Client: The target is a diphthamide synthase domain-containing protein from Actinomycetota: MPDGDEDNRPIYCSWSGGKDSALALHHAIQGGARLELLVTMLTEGGVRSRSHGLRRELLETQARAIGAPIAFAATTWDDYEEALTGELVEAGRRGLRTGVFGDIDIESHREWVERVAAAAGTEAVHPLWQRDRAELMREVLALGFRAVLVAVRDGVLPSSLLGETIDAAMLGEFERAGVDLAGENGEFHTCVVDGPIFSAPVEVEPGEVILRDGVWFIDLVPRDLVPRGD

The starting design is an 81-residue minibinder: LKLKIKSFGEDYKVYKRFKKLSKEGDRENIVELLVDYGFVEPENADDLDDEQFNKLVNKFMGFLFKFFIFDEDTEDLFDNQ

Modelled complex:
């Protein structure tokens, strides 16, 4: 039966720009996969990513730093599944029959992802599945990922954390406050700007901070890739 | 709990309705959403004290915020300054 070679298998990655998709991608690459395509869903206007609100240009800068092309699908929420399926069908036509997703432990999210990937003739893999959330966050830090906070839930985390990079002290504060260390209950979102999958750090400039429906957001404006010092 | 993604279009409409119900303080209709999504069994829905209710709402908000907290209305706030 078809069971391609696990070593050097070409993959696409569902790319949020945040820590979960970045860590999942890292593990897939460490397991021998070859990244060929990032896939990101945008708002209907094509300006910002769904869920994280990251500028298209920032996602493009991440892709350049990772060294892979990125495909975008701009869509409404009503058409989201159809639009994602269409992108995955196209990835499959290119020979990318395996897709990496950053789901950790929410069964309904995994089931949905697997259904969409299968409908497109591809297989979803979940390198982070059922890993302990706190262990994953310690690994994010230990691997040298720089995950910048771009959204925090009002009344749960202070808006002064926006634009800051998660570090061990901040995780300690999350733990003392009873905040999920991985933000899986919607406490925060991140944008990764550096780590083992990046050839160079992504430079970002903090922009406007807004409050909408109990969530604080910060705009991050990409500048350029920054050559590593020493 | 039987958490289920119904469809992104339907779940987004529920998220928008949840925001409206929360603003109005409409606990009874919020509890109906909790039941519909499997956060509480129907037979337990009338017996929630405030702490139990707030805990379930927080879990429900966590589920919805992960997907829908950045939407076109939020984008407009950034892009229309």

How does it sit?

Consultant: All structures and binding effects here are predicted, not measured. Residues are the binder's unless I assign them to the target. Ile5, Phe8 and Tyr12 cover a largely aromatic patch around target Trp77 and Trp112. In a loop, Ile69 and Phe70 meet target Phe217. The acidic fourth helix pairs with target Arg48, Arg50 and Arg212, and rests Phe78 against target Ile210 and Phe217.

Client: Rate G9R+K19V+G62Y+F78Y as positive, negative or null for affinity.

Consultant: Strongly negative, by prediction. Arg9 pairs with target Asp79 but loses glycine's backbone hydrogen bond to target Trp77. Val19 forfeits a salt bridge to target Asp213, and Tyr78 leaves target Phe217. These losses may outweigh Tyr62's added packing.

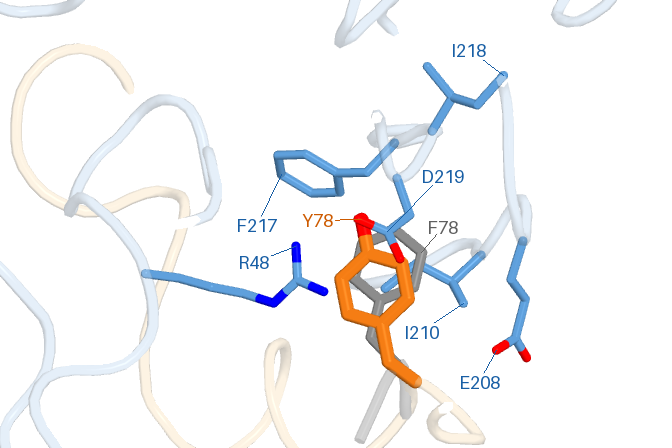
F78Y near target Arg48, Ile210 and Phe217, with the old side chain gray, the new orange and target residues blue. Only one of the repeated predictions is pictured each time, with dashes for its possible hydrogen bonds; the discussion ignores those that don't recur across predictions.

Client: Does F68Q+I69M+F70L+D73E make this a weaker binder?

Consultant: Yes, far weaker in the prediction, with no reliable placement. The original loop touches target Trp77, Val215 and Phe217, so removing both its rings plausibly undermines a hydrophobic anchor.

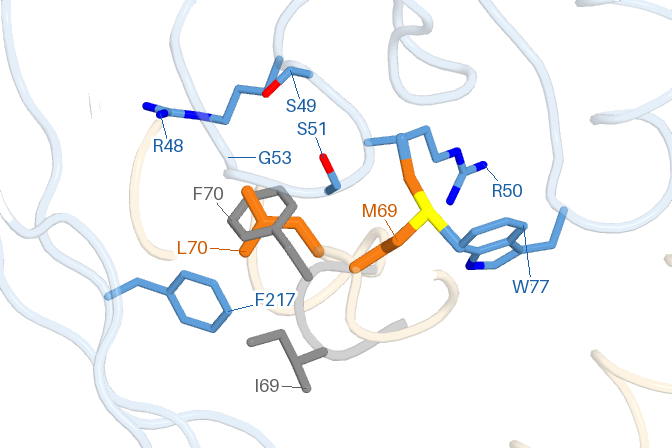
F70L and I69M near target Arg48, Trp77 and Phe217.

Client: With I5V+F8S+K66L+F70I, would the complex be more or less stable?

Consultant: Much less stable, as modelled, and its geometry is uncertain. The mutant removes two interface rings and the lysine that pairs with target Glu184; any of these could matter.

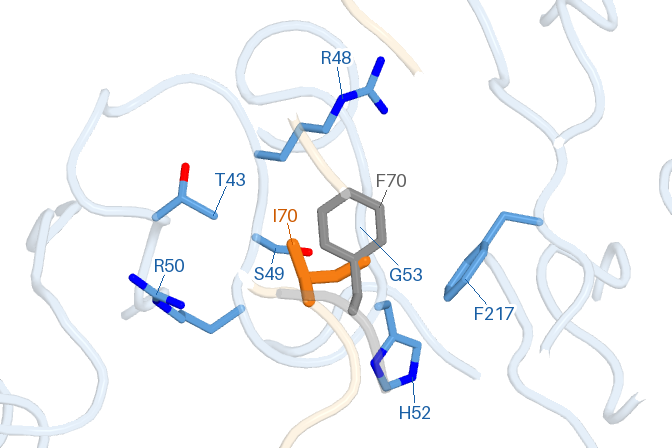
F70I near target Arg48, Gly53 and Phe217.

Client: Does K13R+F65W+F68I give the target a stronger partner than the parent sequence?

Consultant: No, a weaker one is predicted. Arg13 gains a salt bridge to target Asp78 and Trp65 packs broadly, but Phe67 loses its backbone bond to target Ser51 and Ile69 leaves target His189. Tryptophan's bulk may displace the neighbouring loop.

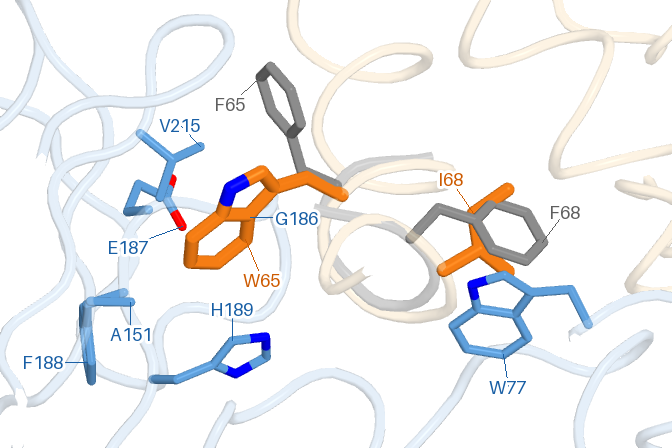
F65W and F68I near target Trp77, His189 and Val215.

Client: How does I5F+F8M+N44D+I69P alter recognition of the target?

Consultant: Predicted recognition improves, making this the parent sequence. Phe5 adds a backbone hydrogen bond to target Ser108, Met8 preserves packing on the aromatic patch, and Asp44 makes no lasting contact. Pro69 trades target Val215 and Phe217 for target Ser51 and Trp77. Proline may stiffen the loop, though no replacement can be credited alone.

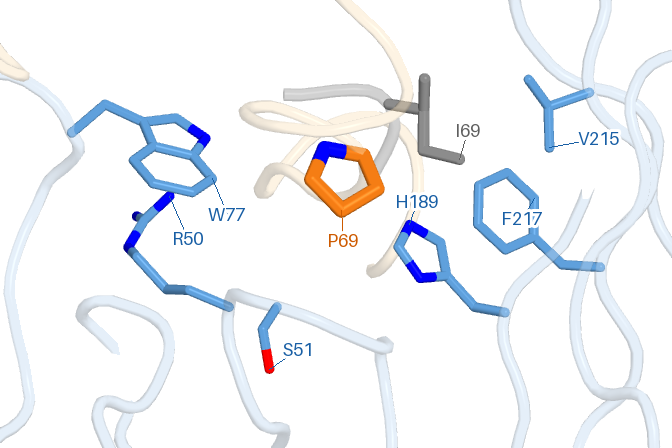
I69P near target Ser51, Trp77 and His189.

Client: Does the F70Q+F78D mutant hold on more tightly?

Consultant: Seemingly not; its modelled grip loosens. Both positions let go of target Arg48 and Phe217. Asp78 finds a salt bridge with target Arg55, which apparently cannot repay the lost nonpolar packing.

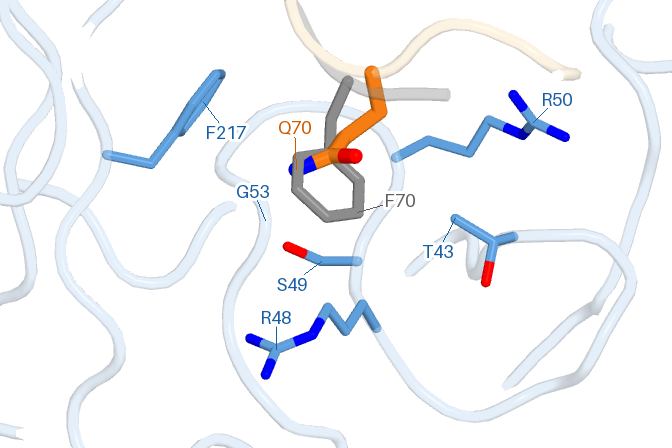
F70Q near target Arg48, Arg50 and Phe217.

Client: How would you rate S7H+Y15H+G62Y for affinity?

Consultant: Negative, the prediction says. Positions 7 and 15 are marginal before and after. Tyr62 leans on target Arg153 while Asn58 loses its hydrogen bonds to that arginine, suggesting the ring intrudes where glycine leaves room.

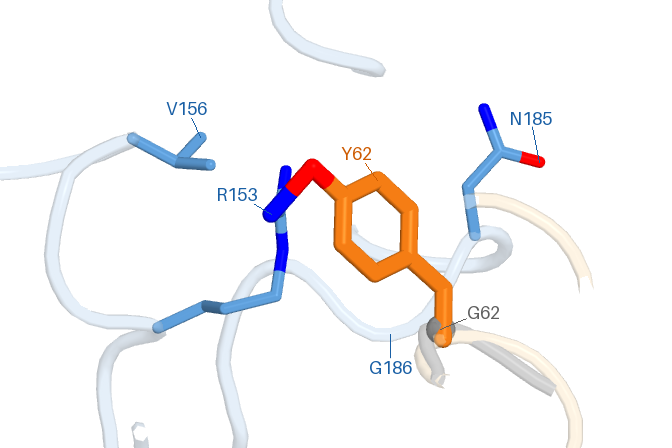
G62Y near target Arg153 and Val156.

Client: Would G62S+K66S weaken binding?

Consultant: Yes, expected binding is far weaker. Ser62 gains hydrogen bonds to target Arg153 and Asn185, but Ser66 loses lysine's salt bridge to target Glu184, probably for want of reach and charge. Leu3 and Phe5 also lose backbone bonds to target Ser108.

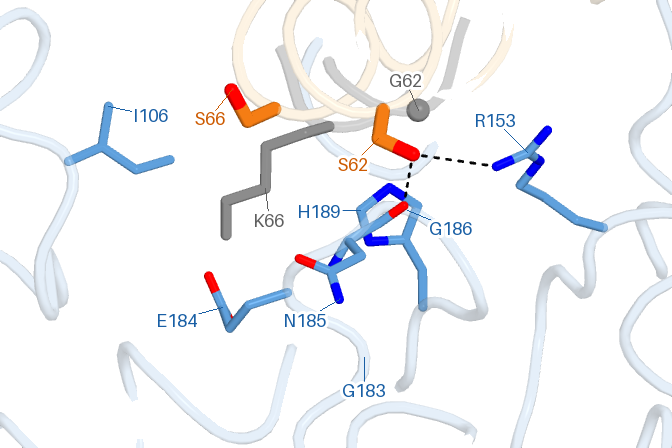
K66S and G62S near target Arg153, Glu184 and Asn185.

Client: If K16Y+E75I goes in, is the complex more or less stable?

Consultant: Less stable, by computation. Tyr16 gives up a salt bridge to target Asp78. Ile75 still touches target Thr43 and Arg48, but its side chain cannot hydrogen-bond to the threonine. The lost polar pairings are the likely cost.

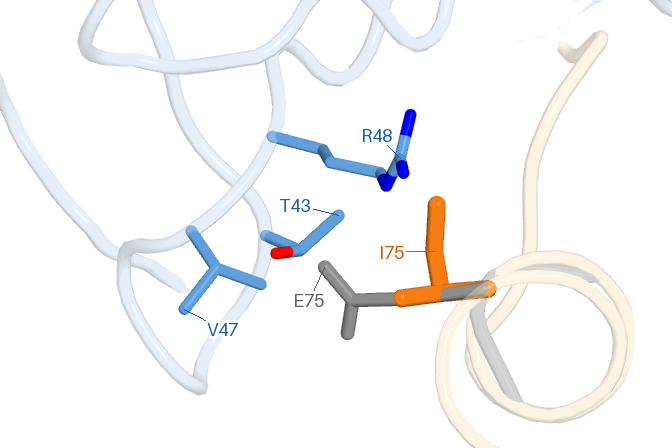
E75I near target Thr43 and Arg48.

Client: Is L3I+V31T+F65Y a stronger partner than the parent sequence?

Consultant: Yes, it is predicted to be stronger, and all three replacements carry forward. Ile3 keeps leucine's contacts, and Thr31 has no stable target contact. Tyr65 stays against target Arg153 and Val215 and adds a hydrogen bond to the backbone of target Asp213, presumably through its hydroxyl. That may help, but its effect is not isolated.

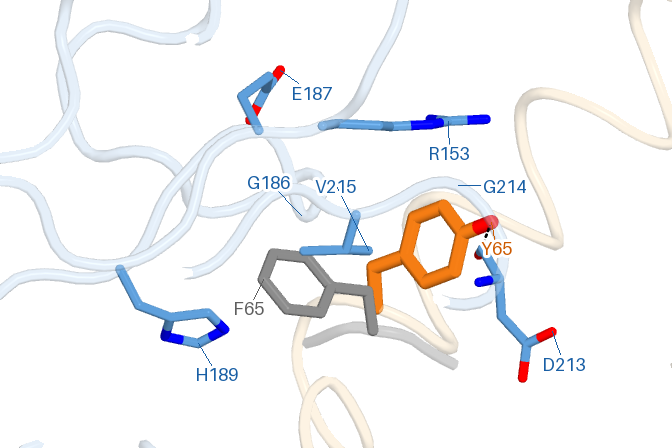
F65Y near target Arg153, Asp213 and Val215.

Client: What does P69K+F70A+F78E do to recognition?

Consultant: Computed recognition worsens sharply, leaving no trustworthy bound arrangement. Both rings facing target Arg48 and Phe217 disappear along with proline's rigidity, which probably dismantles this part of the interface.

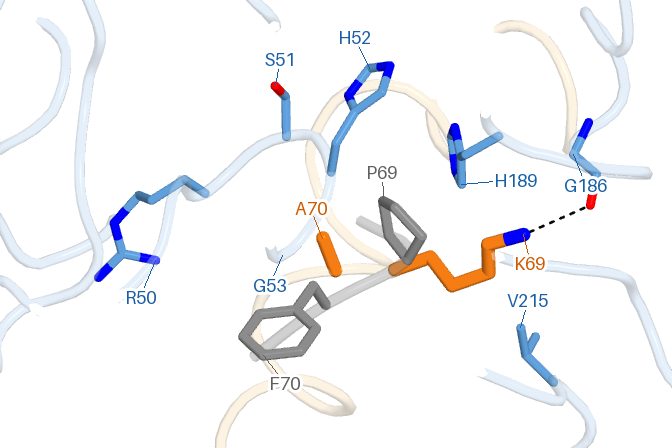
F70A and P69K near target Ser51, Gly53 and His189.

Client: Does Y12M+F67E+F70L tighten the hold?

Consultant: Seemingly not; the predicted hold is much looser, and the new contacts cannot be assigned. In the parent sequence, Tyr12 covers target Trp77, Phe67 meets target Ile106 and His109, and Phe70 meets target Phe217. The mutant may therefore disturb several patches at once.

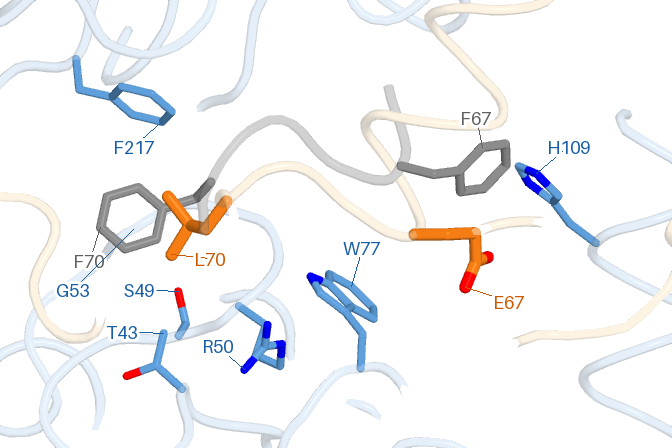
F70L and F67E near target Gly53, His109 and Phe217.

Client: Is M8E+D79P positive, negative or null for affinity?

Consultant: Strongly negative, as computed. Glu8 remains among target Trp77, Tyr80 and Trp112, where burying a charge is probably costly. Pro79 loses the salt bridge to target Arg48 and may distort the helix end.

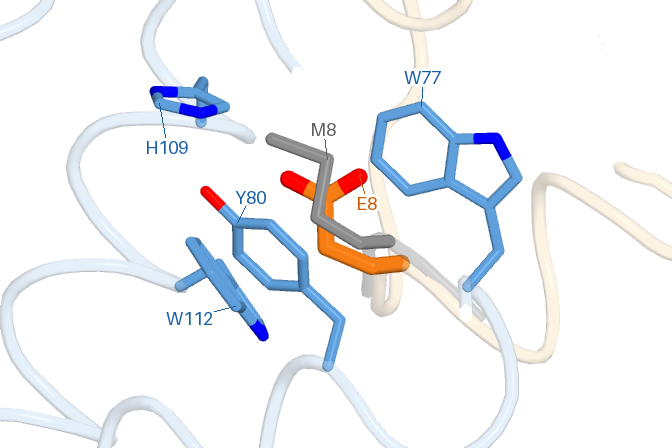
M8E near target Trp77, Tyr80 and Trp112.

Client: Does N58D+F78L make a weaker binder?

Consultant: Not weaker; predicted to be stronger, in fact, and it becomes the parent sequence. Asp58 turns a hydrogen bond with target Arg153 into a salt bridge while keeping the backbone bond. Leu78 retains target Arg48, Ile210 and Phe217 but withdraws from the target's acidic Glu208 and Asp219. Either charge pairing or a neater fit could explain the gain.

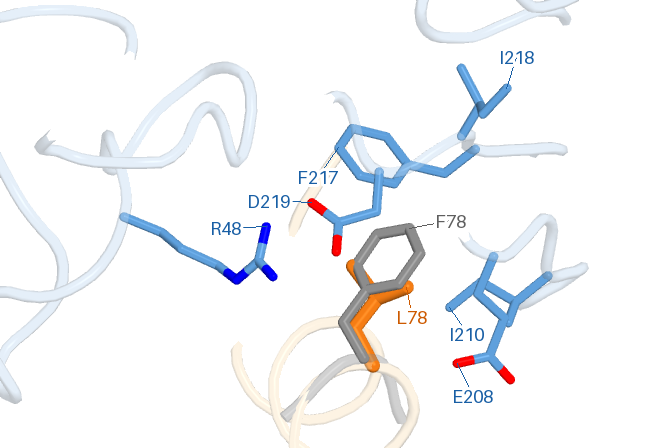
F78L near target Arg48, Ile210 and Phe217.

Client: Would Y12I+P69V+D73F+L78M leave the complex more or less stable?

Consultant: Far less stable, in the model. All four positions still touch the target, but Phe73 cannot keep aspartate's salt bridge to target Arg212. Val69 shifts from target His189 to target Val215 and Phe217, so a rearranged loop may contribute too.

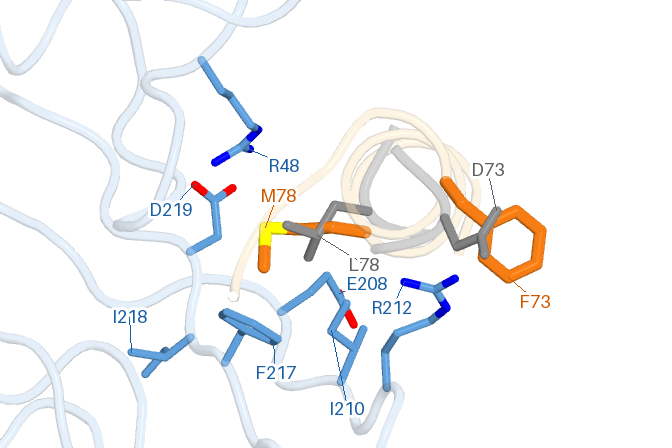
L78M and D73F near target Arg48, Arg212 and Phe217.

Client: Which design is best overall?

Consultant: The one carrying L3I+I5F+F8M+V31T+N44D+N58D+F65Y+I69P+F78L. It has a confidently modelled interface and is predicted to bind far better than the start: LKIKFKSMGEDYKVYKRFKKLSKEGDRENITELLVDYGFVEPEDADDLDDEQFNKLVDKFMGFLYKFFPFDEDTEDLLDNQ

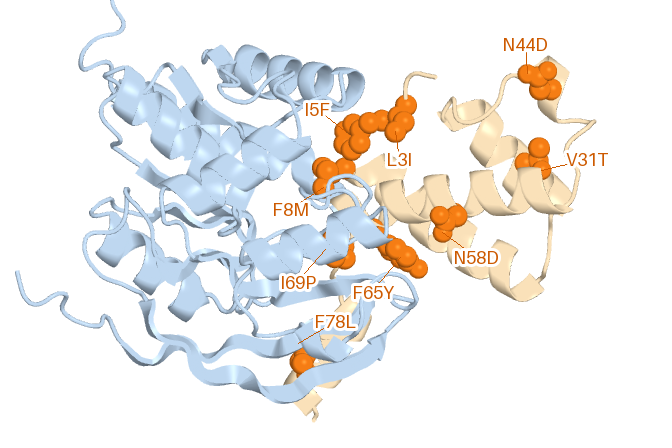
The final complex, target pale blue and binder pale orange, with side chains that differ from the start as orange spheres.

Client: What does this target want from a binder?

Consultant: The predictions favor hydrophobic anchors bordered by matched charges, though grouped replacements make each preference an inference. Phe5, Met8 and Tyr12 suit the target's tryptophan patch. Phe67, Phe68 and Phe70 supply aromatic packing around Pro69, and leucine is enough at 78. Tyr65 offers both a ring and a hydrogen bond. Asp58, Lys66, Asp73 and Asp79 complement target Arg153, Glu184, Arg212 and Arg48, respectively.

They argue against replacing Phe70, enlarging Gly62, putting acids at 8 or 78, and trading salt bridges for uncharged side chains.